Nanobody design against ACR from Methanosarcinaceae

Target sequence: MILKANGECIASDVEFAESYFQQIKGLMFRKQLPMESALIFVMDKAKTISIHMLFVNFPIDVLFLDENKNILKISTLRPWTGFAWSRDTRYIIEMNAGMASKSSLKAGEKLSFRSGTD

Starting nanobody, numbered sequentially along the chain: EVQLVESGGGVVQPGGSLRLSCAASGFAIRLNIMYWYRQAAGIERELIASIGILGSTSYADSVKGRFTISRDNSENTMYLQMNSLRAEDTGLYYCVKHEPTLPRVISLDENAHWGQGTLVTVSS

Computed backbone of the complex, before any changes:
Amino acid sequence: MILKANGECIASDVEFAESYFQQIKGLMFRKQLPMESALIFVMDKAKTISIHMLFVNFPIDVLFLDENKNILKISTLRPWTGFAWSRDTRYIIEMNAGMASKSSLKAGEKLSFRSGTD
Amino acid sequence: EVQLVESGGGVVQPGGSLRLSCAASGFAIRLNIMYWYRQAAGIERELIASIGILGSTSYADSVKGRFTISRDNSENTMYLQMNSLRAEDTGLYYCVKHEPTLPRVISLDENAHWGQGTLVTVSS
Repeated sequence: MILKANGECIASDVEFAESYFQQIKGLMFRKQLPMESALIFVMDKAKTISIHMLFVNFPIDVLFLDENKNILKISTLRPWTGFAWSRDTRYIIEMNAGMASKSSLKAGEKLSFRSGTD
Repeated sequence: EVQLVESGGGVVQPGGSLRLSCAASGFAIRLNIMYWYRQAAGIERELIASIGILGSTSYADSVKGRFTISRDNSENTMYLQMNSLRAEDTGLYYCVKHEPTLPRVISLDENAHWGQGTLVTVSS
């Protein structure tokens, strides 16, 4: 699950996209994300990362996080044409469009979640 | 083999305009997300503009409203129209292709094909 610093849960069902197949299976062939779900991409180090929406048929909220899990940037991406990037990104979190606003997320906030091999 | 050749750089006064070109070979621009970066002396490379496969564009805040990315798929060429140029726009401008275009999340620091760069100097 993904938590705000105050303990509020913003997503209870977390999937990590660590393989090529998982990345394809994640969003590119779905009709929508399940409610309260998030997909997390984990980089091996902080990088400049871009994300595109080819073959994604629904809008999403995208969070770019640094190594300390602070939100760097929040973007809402349109189906197919959506595109965004951010520097110094260690994690990307994808949720259904509107979830960032519903949880009142802002750049600079720190999130908590278990990141794969830790 | 993938090659990217930038051109159109030069010296221009503040407030002026330049149009950069990026001629691509070895792949089709229309099937790829294409990027413009710039680098001023002593500063890290900055991603400033991109154009997606379906033609959507994205810009860094520092250039939004002044720069326009476009492409001509029949000429396999990407462009950057730069208007209202400022001294801080001085630098080397690179067109870039990252491999692969799939999956959806791409590291822009790795697996990139860079052009040689074209120098833009904004000075009075």

None of these binders was made or tested, so all structures and binding effects are predictions.

Round 1. I53->L changes CDR2 of the starting binder, which has no reliably modelled position on the target. The mutation is predicted to render the binder neither more nor less potent, and is not kept. Its placement remains uncertain, so no contacts can be compared.

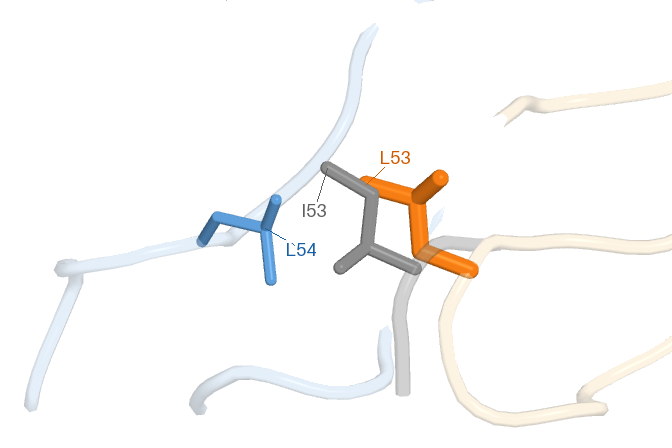
Binder mutation I53->L near target L54, with the old side chain gray, the new one orange and the target residue blue. The close-ups each come from a single predicted structure, whose polar contacts are dashed; only those that persist from model to model count as bonds in the text.

Round 2. Y35->E + L102->V + D109->E alters CDR1 and CDR3 residues with no established partners. Compared with the parent sequence, it is predicted to reduce affinity, and is dropped. This variant cannot be placed reliably either, leaving the loss unexplained.

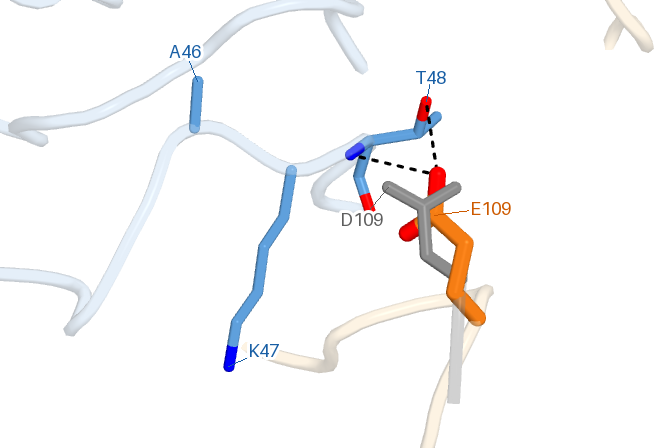
D109->E near target A46, K47 and T48.

Round 3. L108->Q makes a CDR3 side chain polar while its contacts are still unknown. The predicted verdict is an impaired binder, so the parent stays. No dependable binding mode emerges, though the result suggests that leucine's hydrophobic character is useful here.

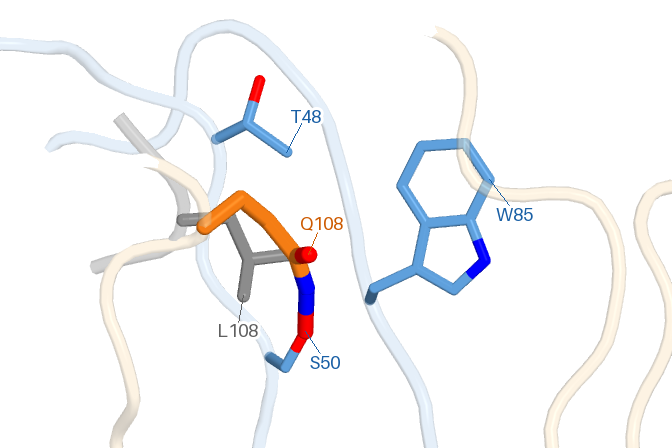
L108->Q near target T48, S50 and W85.

Round 4. G52->A + S58->A + P103->G changes CDR2 and CDR3, again without known contacts. It renders the binder more potent in the prediction, and becomes the parent sequence. The binder now has a defined position: both alanines rest on target F83, binder A58 also meets target W85, and the binder's G103 backbone hydrogen-bonds to target H52. Methyl groups plausibly suit this aromatic strand surface, and glycine may relax the loop, but their contributions cannot be separated.

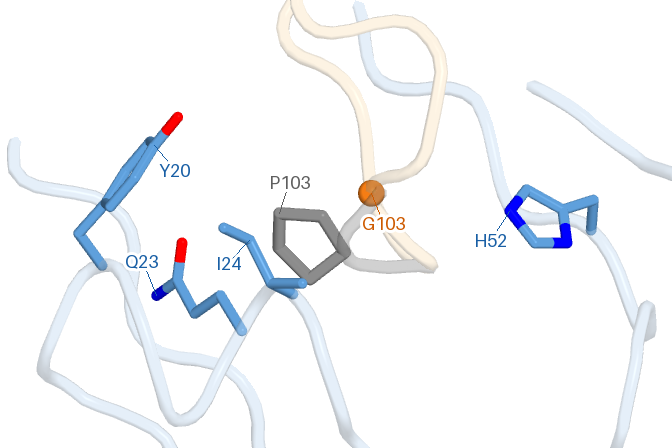
P103->G near target Y20, Q23, I24 and H52.

Round 5. The mutations are L102->W + D109->I + E110->Y. Binder L102 grazes target I24, M28 and H52. Binder D109 contacts target K47 and hydrogen-bonds to target T48, while binder E110 forms a salt bridge with that lysine. Relative to the parent, affinity is predicted to fall, and the set is discarded. The binding position becomes uncertain, perhaps because the acids that complemented target K47 are gone.

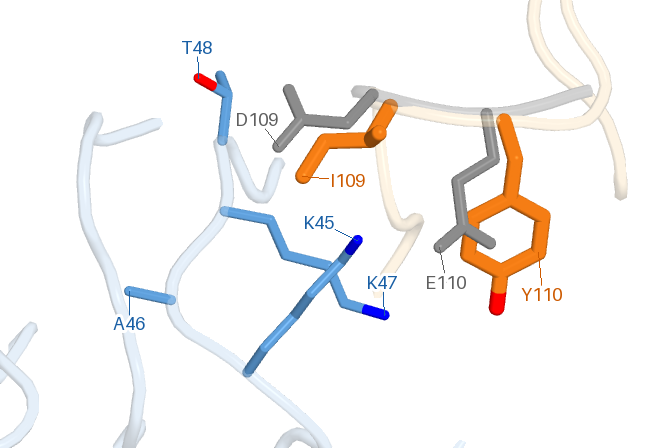
D109->I + E110->Y near target K45, A46, K47 and T48.

Round 6. S56->T + V105->I enlarges each side chain by a carbon. Binder S56 hydrogen-bonds to the backbone of target T81, and binder V105 sits among target F41, M43, I49, I51 and I92. The computed verdict is an improved binder, which becomes the parent. The threonine keeps the hydrogen bond and reaches target F83, while the isoleucine keeps the valine's partners except target I92. Binder framework residues E46 and L47 engage target R87, although some contacts elsewhere lapse. Either mutation may help by filling hydrophobic space more closely.

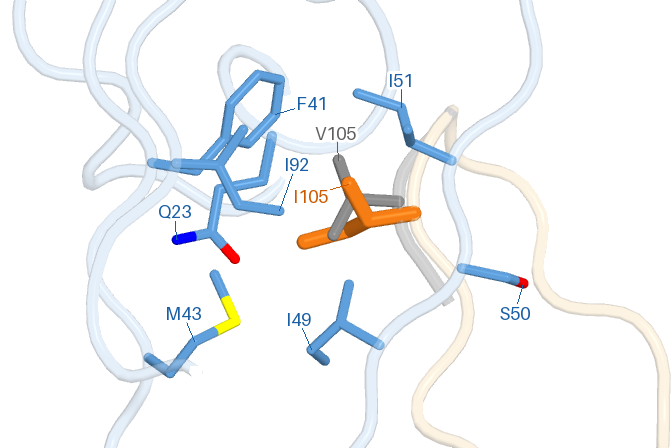
V105->I among target F41, M43, I49, I51 and I92.

Round 7. The mutations are Y35->W + S50->A + S107->N + L108->F. Binder Y35 hydrogen-bonds to target S50, and binder S50 to target W85. Binder S107 skims target K47 to I49, and binder L108 lies against target T48 and S50. The set is predicted to render the binder far less potent, and is dropped. All the new side chains touch the target, but the hydrogen bonds from binder positions 35 and 50 vanish. Extra packing apparently fails to replace them.

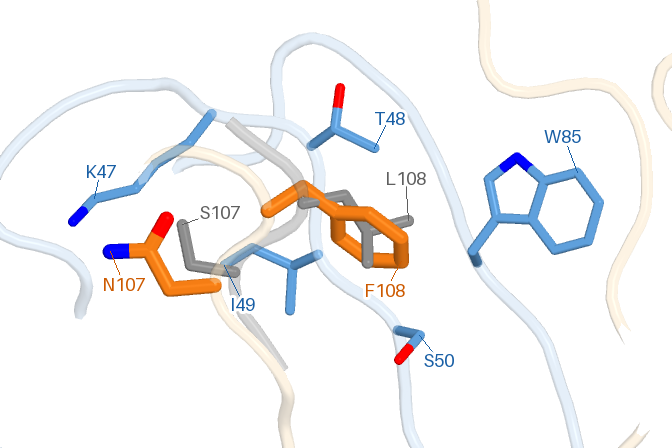
S107->N + L108->F near target K47, T48, I49, S50 and W85.

Round 8. In P100->N + G103->W + I105->V, the proline has no lasting contact, the glycine backbone bonds to target H52, and the isoleucine occupies the hydrophobic patch around target F41. Compared with the parent, the set is predicted to preserve affinity, and is not adopted. The tryptophan keeps the backbone bond and adds packing against target Y20 and I24, while the valine stays in the patch. The changes may be individually neutral or may offset each other.

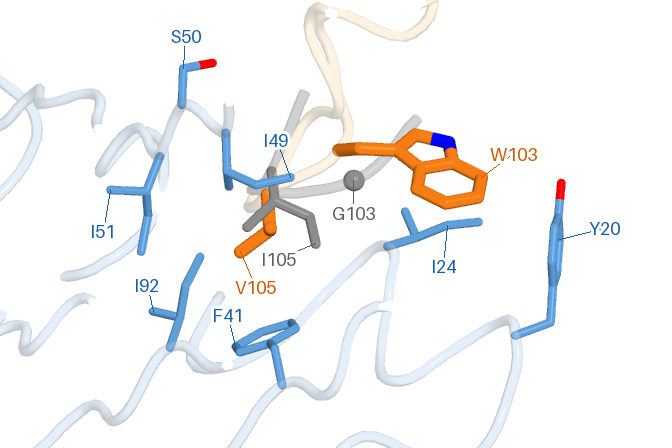
G103->W + I105->V near target Y20, I24, F41, I51 and I92.

Round 9. I106->Y + S107->D + L108->K + D109->Y rewrites the CDR3 stretch running along target K47 to S50. Binder I106 and L108 pair backbone to backbone with target S50 and T48, respectively. The predicted verdict is a severely impaired binder, and the parent stands. The variant has no clear placement, possibly because the new side chains disrupt this strand-like pairing.

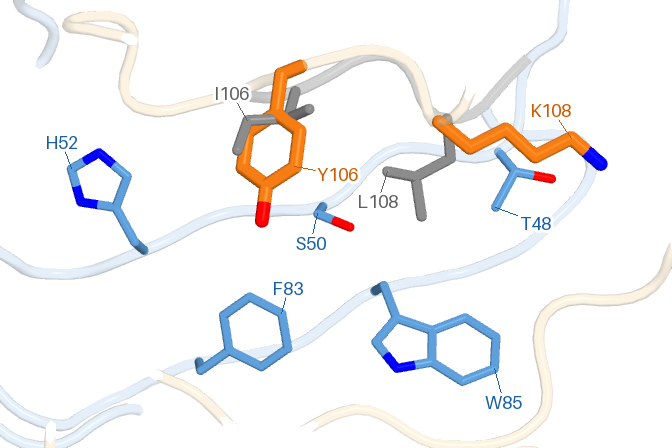
I106->Y + L108->K near target T48, S50, H52, F83 and W85.

Round 10. R104->I replaces an arginine that lies against target M28, I51, H52 and V56, hydrogen-bonds to the histidine's backbone and forms a salt bridge with target E94. The mutation is expected to render the binder less potent, and is not kept. Isoleucine retains the backbone pairing and touches target M28 and H52, but loses the arginine's other interactions. The site probably rewards both long reach and a positive tip.

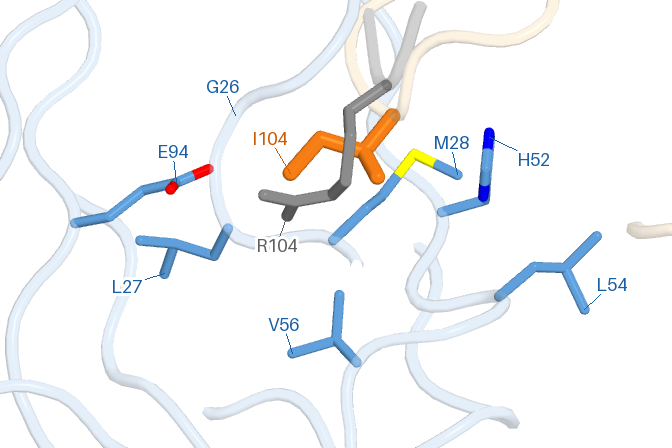
R104->I near target M28, H52, V56 and E94.

Round 11. The mutations are I33->Q + I53->L + I106->L + L108->Q. Binder I33 touches target F83, binder I53 brushes target L54, and binder I106 and L108 pair with target S50 and T48. Against the parent, the set is predicted to reduce affinity, and is discarded. Binder L106 adds packing against target S50 and H52, but binder Q33 leaves target F83 and binder Q108 loses its backbone bond. The glutamines are plausible causes, in keeping with round 3 for position 108.

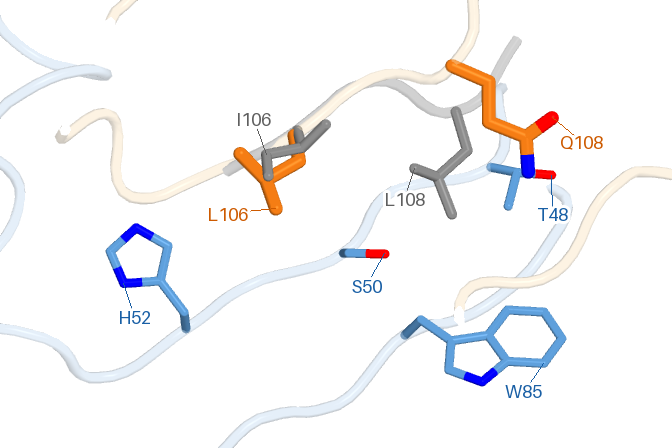
I106->L + L108->Q near target T48, S50, H52 and W85.

Round 12. S50->L + L108->R replaces the serine beside target F83 and W85 and the leucine over target T48 and S50. The modelled verdict is an impaired binder, so the parent remains. Binder L50 touches target L54 instead of the aromatics, and binder R108 keeps its backbone bond but leaves target S50. Binder A52 also loses target F83, suggesting that added bulk displaces CDR2.

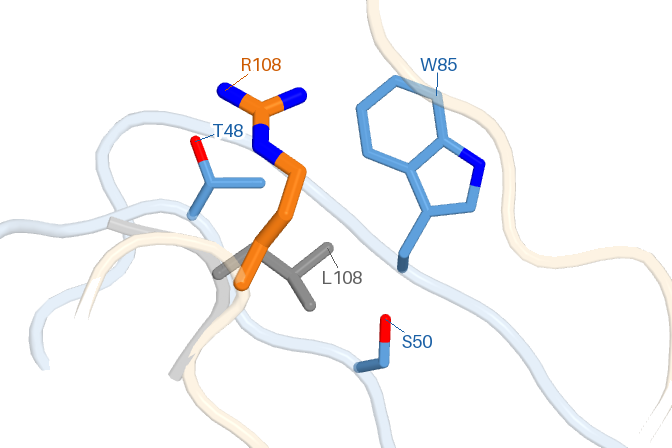
L108->R near target T48, S50 and W85.

Round 13. S50->D + I105->V + I106->G + L108->I changes the serine bonded to target W85, the isoleucine beside target F41, and the residues paired with target S50 and T48. It is predicted to render the binder far less potent, and is dropped. No reliable complex results. A charge beside the aromatics or a flexible glycine in the paired strand could be responsible.

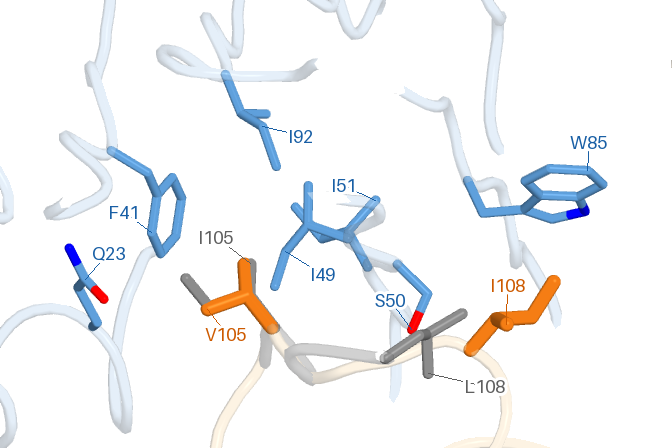
I105->V + L108->I near target F41, I49, S50, I51, W85 and I92.

Round 14. S107->P replaces a serine in only glancing contact with target K47, T48 and I49. Compared with the parent sequence, it is predicted to enhance affinity, and is carried forward. The proline settles against target K47 and I49, while binder I105 trades target I49 for target I92. The ring probably supplies nonpolar surface and stiffens the loop between its backbone-paired neighbours.

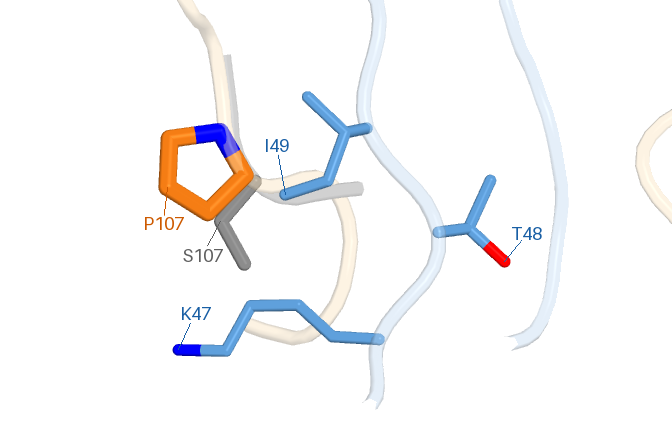
S107->P near target K47, T48 and I49.

Round 15. A28->P + R30->S + H98->Y + P100->D changes CDR1 and CDR3 residues that make no persistent target contact. The predicted verdict is an improved binder, which becomes the parent. The new residues do not engage the target either. Elsewhere, binder A60 gains target W85, while binder I105 and P107 lose target M43 and K47, respectively. These contacts do not explain the gain, which may come from loop shape.

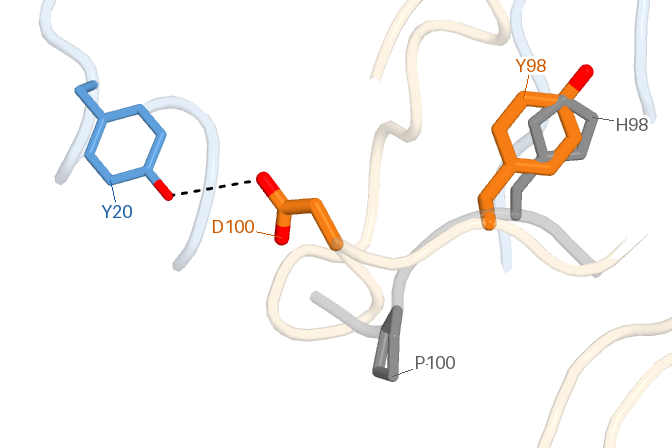
H98->Y + P100->D, shown with target Y20.

Round 16. S50->F + R104->W puts aromatics in place of the serine bonded to target W85 and the arginine engaging target H52 and E94. The pair is expected to render the binder far less potent, and is not kept. The binder no longer has a dependable position. Crowding and lost polar bonds are likely reasons, consistent with rounds 10 and 12.

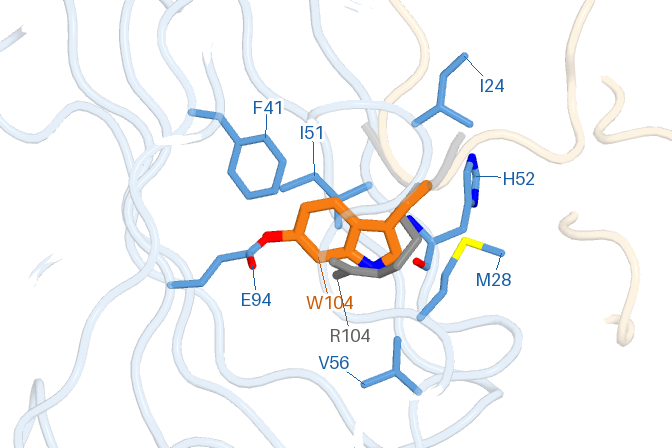
R104->W near target I24, M28, I51, H52, V56 and E94.

Round 17. A58->S + G103->P + I105->V + P107->S restores starting residues. In the parent, the alanine touches target F83 and W85, the glycine bonds to target H52, the isoleucine meets target F41, I51 and I92, and the proline covers target I49. Compared with the parent, the set is predicted to reduce affinity sharply, and is discarded. Binder S58 and S107 hydrogen-bond to target W85 and K47, respectively, and binder P103 and V105 keep their sites, but binder D109 loses its salt bridge to target K47. These shifts hardly explain so large a drop, and moving the proline may also strain the loop.

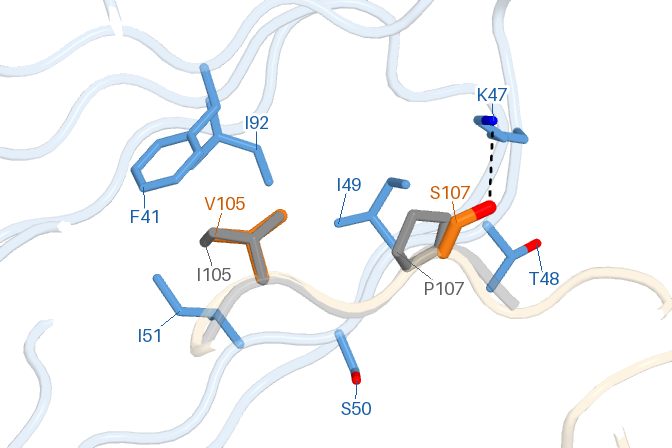
I105->V + P107->S near target F41, K47, I49, I51 and I92.

The best design comes from round 15 and carries A28->P + R30->S + G52->A + S56->T + S58->A + H98->Y + P100->D + P103->G + V105->I + S107->P. It is predicted to bind far better than the start, with moderate confidence in the modelled interface.

Final sequence: EVQLVESGGGVVQPGGSLRLSCAASGFPISLNIMYWYRQAAGIERELIASIAILGTTAYADSVKGRFTISRDNSENTMYLQMNSLRAEDTGLYYCVKYEDTLGRIIPLDENAHWGQGTLVTVSS

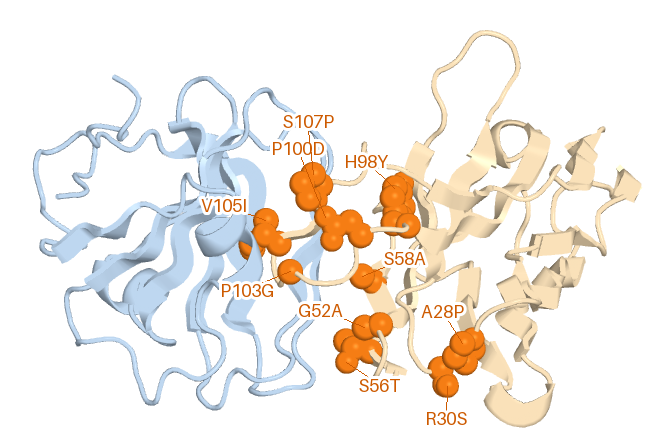
The final complex, with the target pale blue, the binder pale orange and side chains that differ from the start as orange spheres.

The predictions favor a CDR3 that pairs with target H52, S50 and T48 through the backbones of binder positions 104, 106 and 108. Along this binder stretch, they favor arginine at 104 to reach target E94, isoleucine or possibly valine at 105 for the hydrophobic patch, proline at 107 and leucine at 108. An acid at 109 appears to suit target K47.

On the target's aromatic surface at F83 and W85, the predictions favor compact binder residues: serine at 50, alanine at 52 and 58, and threonine at 56. Binder Y35 and E46 add polar links to target S50 and R87. The predictions argue against replacing binder S50 or R104, putting a polar or charged residue at 108, or stripping the acids from 109 and 110. The preferences at 104, 107 and 108 rest on single mutations, while the rest are inferred from combined mutations and modelled contacts.